Researcher: The target is the regulatory protein GemA from Alphaproteobacteria, and the site is a largely helical surface mixing charged and nonpolar side chains.

Target sequence: MAHTAAWHKANRAIRAACKERHIDEDQRKLIMEDVTGKTSSRDCTAQELESVLDSINGQTQQRHDFKPATKAYVRLIWALWNDLDSRGGVKFDDTRQGLVFFVNKFRSKDKQLADPRQLDWLTYKEATPIIEAIKNMIERLKKGKP

Starting minibinder: MSPFELFRASLKSEENRREFDRLEAEFRAEGFNDVEVFALIFTDMGKSDDFDEDLWFELFYRLLAAQ

The predicted pose of the binder on its target:
Amino acid sequence: MAHTAAWHKANRAIRAACKERHIDEDQRKLIMEDVTGKTSSRDCTAQELESVLDSINGQTQQRHDFKPATKAYVRLIWALWNDLDSRGGVKFDDTRQGLVFFVNKFRSKDKQLADPRQLDWLTYKEATPIIEAIKNMIERLKKGKP
Amino acid sequence: MSPFELFRASLKSEENRREFDRLEAEFRAEGFNDVEVFALIFTDMGKSDDFDEDLWFELFYRLLAAQ
């Protein structure tokens, strides 16, 4: 596909935003797939790339009634946490803040998350062990074990 | 003894102990911390014949509490 000037501008902006936010190539592909259904920028229109850029930039913008675009692996974490909760595996009164406390056990003291909206700050690499841990906790409960 | 040393000692076969060591070294080389490495090891070894799941969860929760 021949790419327009707008396409090249959007593609450069995505690469700069990923560098600034420490988003690696695997995470960028997940974000792009989540927003566009495609994993390669070559297959995206300029408008699709602008949507990807907005998603990347929205991760740091938080408003009371607005939520930034959520990464696929963060959505998976929420789905697994809610499944764990439905089985009685979440021992926190506030289920949403309970996930933040759980995730913070995997994070260094100087990188603690404050609230559920900040789960979008997780990289793919950081999310993987959290996802696996919740899956394992769910499977244990399915066996009737505490 | 660390949760890693305690769990490794519970594995009865030398093959599984070598696999545990290999996985731990691999994940640490990728930059994962103690909690992350311990979680990832379960996914890879949790179906082994001598994997003591009850002990693993006890030690995992100790790691979480010590964070």

How do they meet?

Modeller: The structures and every shift in binding here are computed, not measured. Binder helices 3 and 4 cover target Phe106, Pro129, Ala133 and Met137, while binder carboxylates pair with target Arg140, Lys143 and Lys145. Each mutant is made from the current lead, initially the starting binder, and compared with it.

Researcher: Binder Glu53 forms salt bridges with target Arg140, Lys143 and Lys145. What does Glu53→Asp do?

Modeller: It is predicted to be very harmful. Only the Lys143 bridge remains. The shorter side chain probably cannot reach the others, a loss this particular design may tolerate poorly.

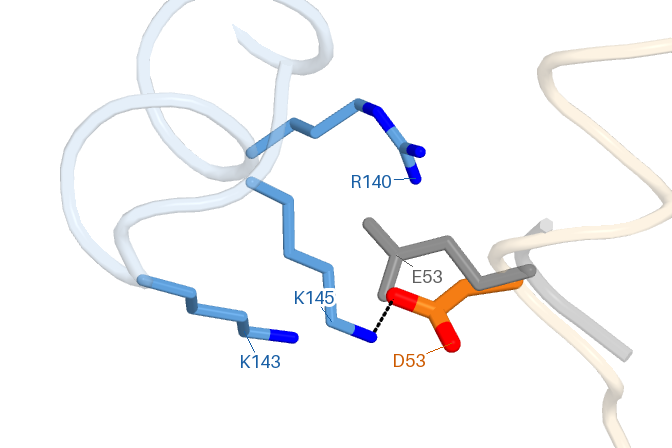
Binder Glu53→Asp, with the old side chain gray, the new one orange, and target Arg140, Lys143 and Lys145 blue. Only one of the repeated predictions is pictured each time, with dashes for its possible hydrogen bonds; the text goes by what most predictions agree on, which may be fewer bonds.

Researcher: And Glu53→Thr, at the same bridging position?

Modeller: That is predicted to be very harmful too, leaving no reliable binding arrangement. Threonine is short and neutral, so it cannot form those salt bridges.

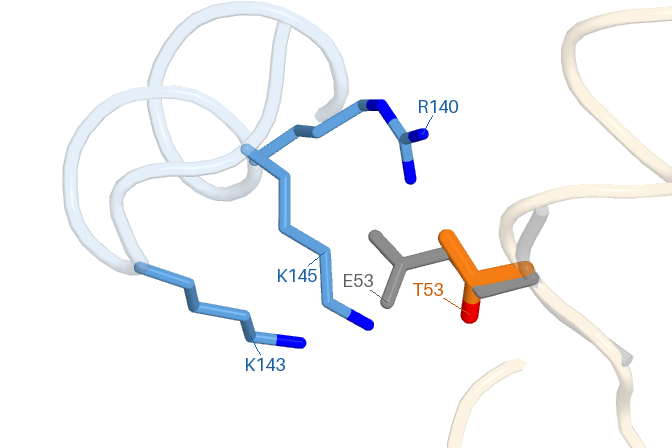
Glu53→Thr overlaid on the lead's pose, near target Arg140, Lys143 and Lys145.

Researcher: Binder Phe42 rests against target Asn136. What about Phe42→Trp?

Modeller: The mutation is predicted to be strongly harmful, and the binder's placement becomes uncertain. The larger ring may be hard to accommodate in this design.

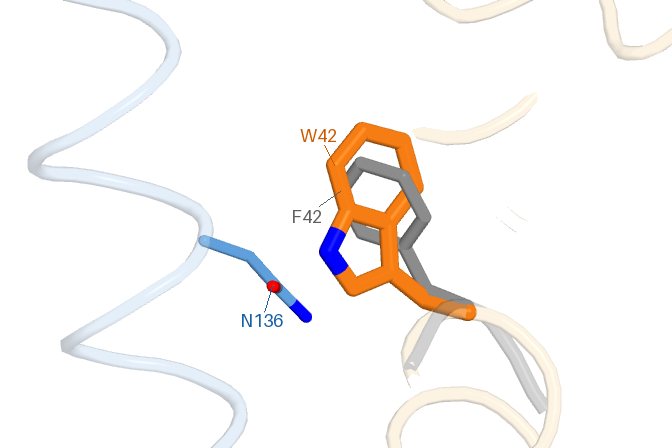
Phe42→Trp overlaid on the lead's pose, beside target Asn136.

Researcher: Binder Asp54 pairs with target Arg140 and Lys145, and binder Phe57 lies against Asn136, Met137 and Arg140. How does Asp54→Trp with Phe57→Trp fare?

Modeller: Together they are predicted to be very harmful, with no dependable pose. Lost charge or added bulk could be responsible.

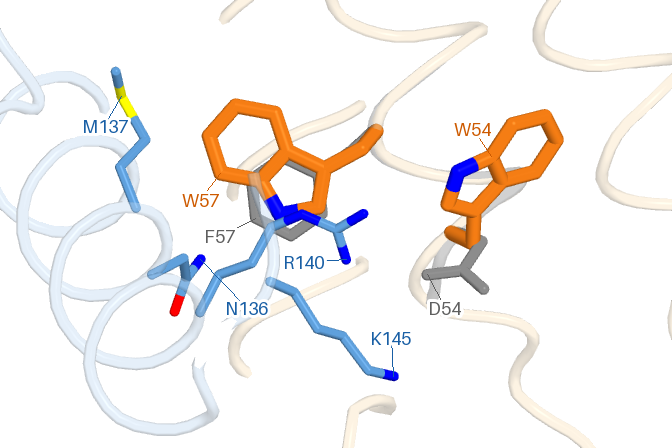
Asp54→Trp and Phe57→Trp overlaid on the lead's pose, with target Asn136, Met137, Arg140 and Lys145.

Researcher: Binder Glu36 touches target Pro129, and binder Leu64 touches Lys105. What of Glu36→Arg with Leu64→Phe?

Modeller: This mutant is predicted to be severely harmful to binding, and its docking is unresolved. Both replacements are larger and might crowd the interface, but their effects cannot be separated.

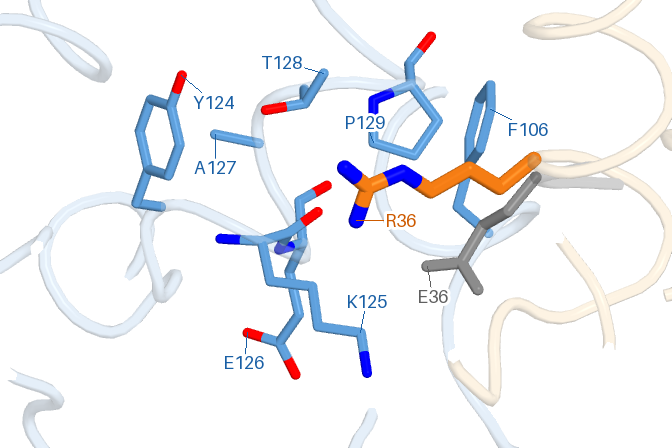
Glu36→Arg overlaid on the lead's pose, near target Phe106, Lys125, Glu126 and Pro129.

Researcher: Binder Gly31 grazes target Lys125, while binder Gln67 contacts Lys105 and hydrogen-bonds to the Arg107 backbone. What happens with Gly31→Asp and Gln67→Ile?

Modeller: These loop mutations are predicted to be harmful, though less drastically. Asp31 has no lasting contact, Ile67 only brushes Lys105, and binder Phe60 loses target Phe106. Isoleucine's side chain cannot hydrogen-bond, which may contribute.

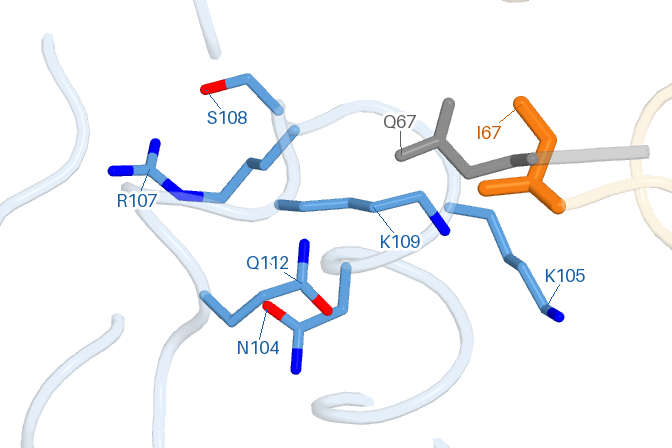
Gln67→Ile among target residues including Lys105 and Arg107.

Researcher: Binder Glu30 makes a backbone hydrogen bond with target Lys125. Suppose Glu30→Thr accompanies Glu53→Trp, at the salt-bridging position?

Modeller: The pair is predicted to be very harmful, and no clear pose emerges. Tryptophan plausibly suits the target's basic patch poorly, although Thr30 could also matter.

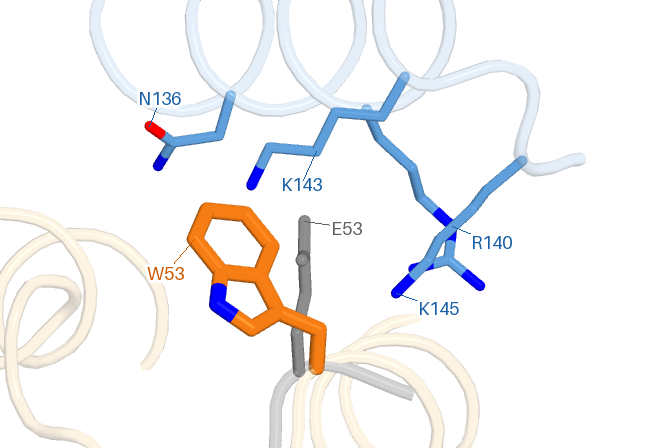
Glu53→Trp overlaid on the lead's pose, with target Asn136, Arg140, Lys143 and Lys145.

Researcher: Binder Phe60 sits against target Phe106 and Ala133. What does Phe60→Tyr do?

Modeller: Adding that hydroxyl is predicted to be highly harmful. The binder cannot be placed reliably, perhaps because burying a polar group against this nonpolar patch is costly.

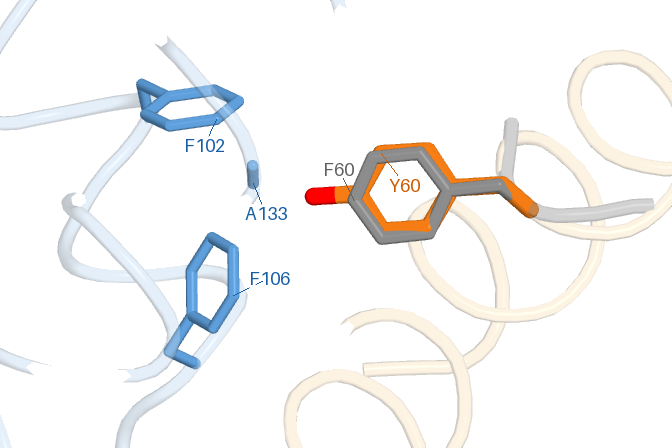
Phe60→Tyr overlaid on the lead's pose, near target Phe102, Phe106 and Ala133.

Researcher: Binder Tyr61 skims target Met137, and binder Asp54 bridges to Arg140 and Lys145. How about Asp54→Leu with Tyr61→His?

Modeller: They are predicted to be very harmful, leaving the complex ill-defined. Both mutants lacking Asp54 fare badly, suggesting its charge matters, but neither isolates it.

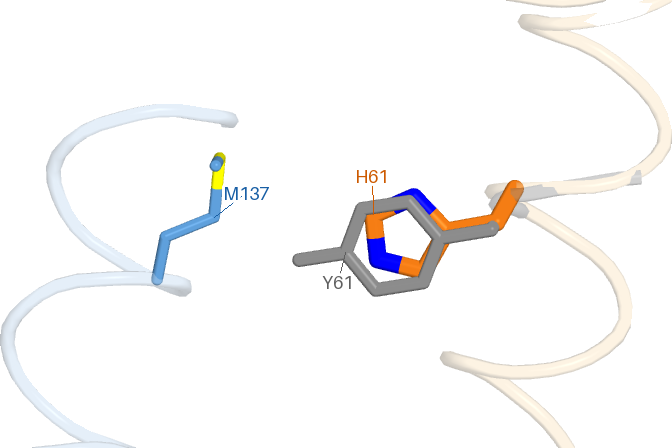
Tyr61→His overlaid on the lead's pose, beside target Met137.

Researcher: Asn33, in a binder loop, hydrogen-bonds to the backbone of target Phe106. And Asn33→Ser?

Modeller: Serine there is predicted to be strongly harmful. It keeps the hydrogen bond, while binder Phe60 loses its contact with Phe106. The contacts do not readily explain so large an effect.

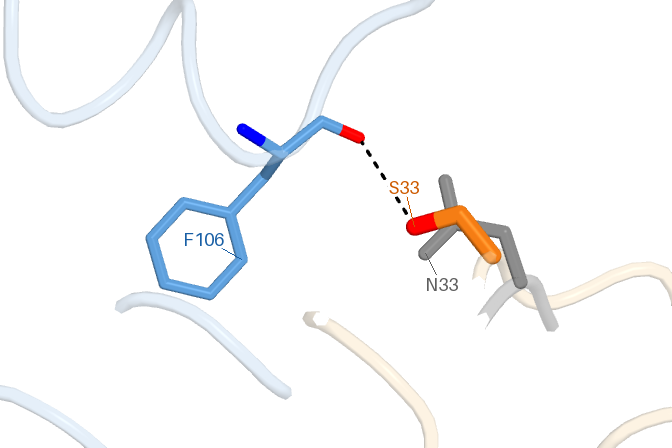
Asn33→Ser beside target Phe106.

Researcher: Leu6 and Phe27, in binder helices 1 and 2, have no consistent target contact. What comes of Leu6→Glu with Phe27→Tyr?

Modeller: This combination is predicted to be helpful, and the mutant becomes the current lead. Neither new residue engages the target, so any effect is presumably indirect, perhaps through the binder's fold or charge. Neither can be credited alone.

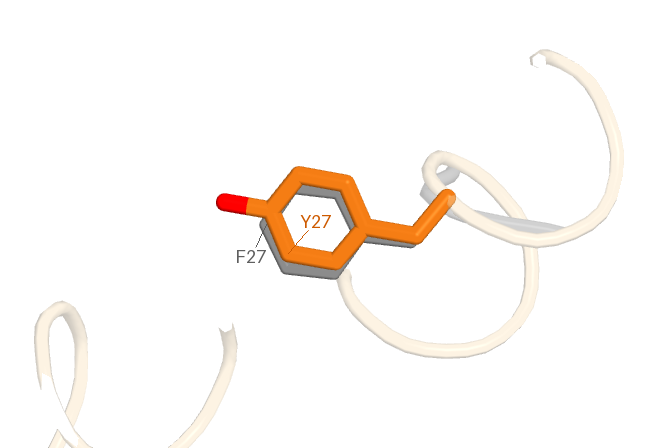
Phe27→Tyr, with no target residue close enough to draw.

Researcher: Phe38, in binder helix 3, also lacks a lasting target contact. What about Phe38→Ile?

Modeller: It is predicted to be very harmful. Isoleucine stays off the target as well. The ring may support the binder's own core, holding the contact helix in position.

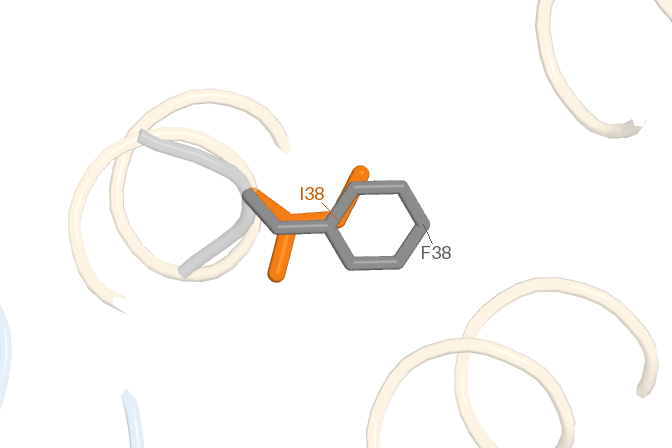
Phe38→Ile, with the old binder overlaid on the new pose and no target residue close enough to draw.

Researcher: Back at binder Phe60, against target Phe106 and Ala133, what does Phe60→Val give?

Modeller: Another change predicted to be very harmful, with no trustworthy pose. Valine probably underfills the space. Taken with tyrosine, this suggests that both size and nonpolar character matter.

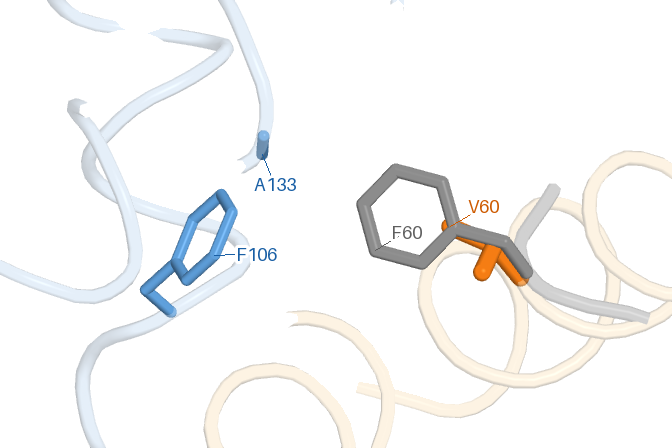
Phe60→Val overlaid on the lead's pose, near target Phe106 and Ala133.

Researcher: In the current lead, binder Glu36 lies against target Phe106 and Pro129. How does Glu36→Ala fare?

Modeller: It is predicted to be very helpful and is carried into the current lead. Ala36 keeps only Pro129. Binder Asn33 shifts its hydrogen bond from the Phe106 backbone to that of target Lys105 and rests against Phe106, while binder Val35 gains Lys105. Binder Phe60 loses Phe106, so that contact appears dispensable. A small neutral residue probably avoids pressing a carboxylate against nonpolar surface near target Glu126.

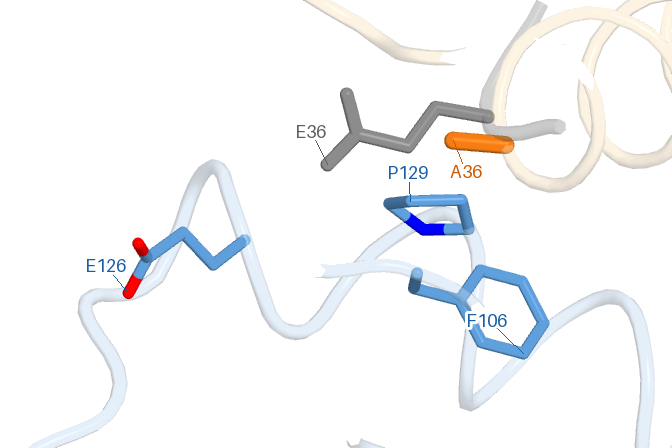
Glu36→Ala with target Phe106, Glu126 and Pro129.

Researcher: Binder Glu53 now bridges to target Arg140 and Lys143. What does Glu53→Asp do here?

Modeller: This time it is predicted to be harmless, changing little, and the lead keeps glutamate. Aspartate again pairs only with Lys143. A better fit elsewhere may make the lost reach affordable.

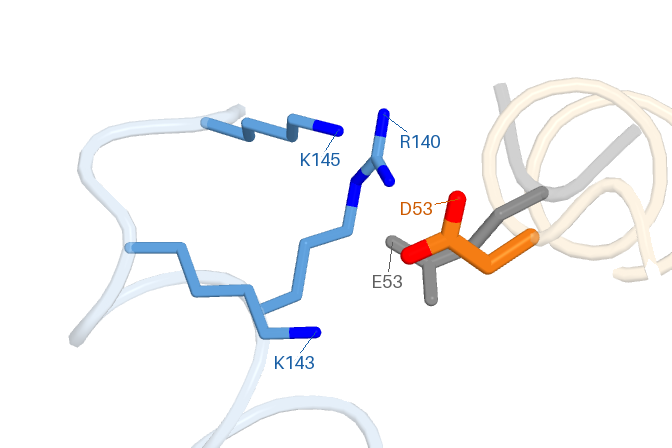
Glu53→Asp with target Arg140, Lys143 and Lys145.

Researcher: Binder Glu30 still has its backbone bond with target Lys125, and binder Phe42 touches Asn136. What about Glu30→Gln with Phe42→Trp?

Modeller: The pair is predicted to be harmless but no better, so the current lead stands. Gln30 retains the backbone bond, and Trp42 both touches and hydrogen-bonds to Asn136. That gain may be offset: binder Val35 loses target Lys105, and binder Thr43 loses its hydrogen bond to target Glu132. The new tolerance for tryptophan could reflect the retained mutations or Gln30.

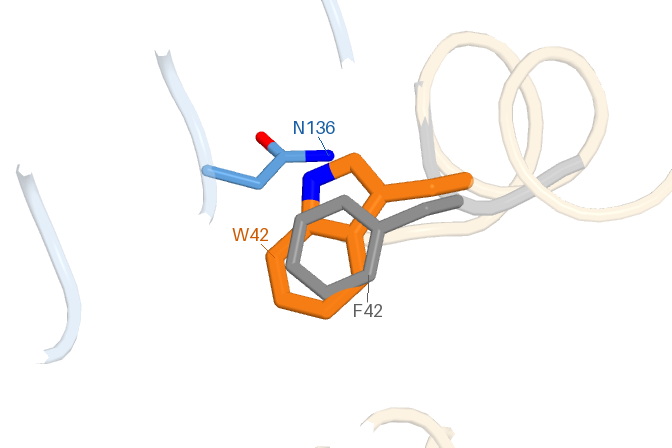
Phe42→Trp beside target Asn136.

Researcher: Which design is best overall?

Modeller: The one carrying Leu6→Glu, Phe27→Tyr and Glu36→Ala. It is predicted to bind far better than the start, with a confidently modelled interface.

Final sequence: MSPFEEFRASLKSEENRREFDRLEAEYRAEGFNDVAVFALIFTDMGKSDDFDEDLWFELFYRLLAAQ

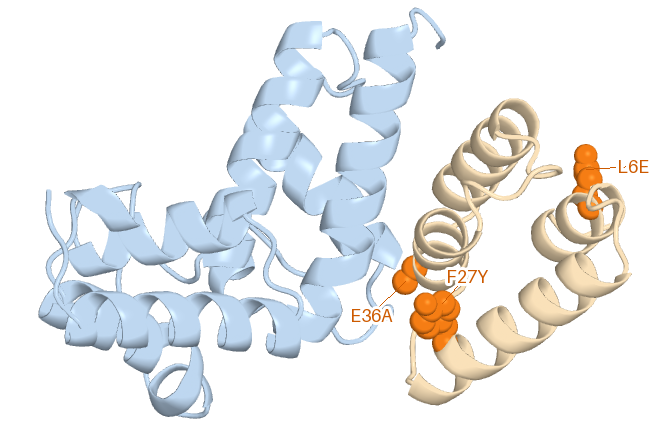
The final complex, with the target pale blue, the binder pale orange and the mutated side chains as orange spheres.

Researcher: So what does this target want from a binder?

Modeller: The predictions favor a nonpolar center: small Ala36, with binder Phe32 and Leu40, around target Pro129, binder Phe57 on Met137, and Phe60 on Ala133. They favor acidic residues at binder positions 53 and 54, facing target Arg140, Lys143 and Lys145, and asparagine at 33 against the target backbone. Away from the interface, they favor keeping Phe38, and Glu6 with Tyr27.

They disfavor a smaller or more polar residue at 60 and, more tentatively, long charged side chains at 36. Asp53 and Trp42 are tolerated only in the improved design, so a mutation's predicted effect needs rechecking whenever the rest of the binder changes.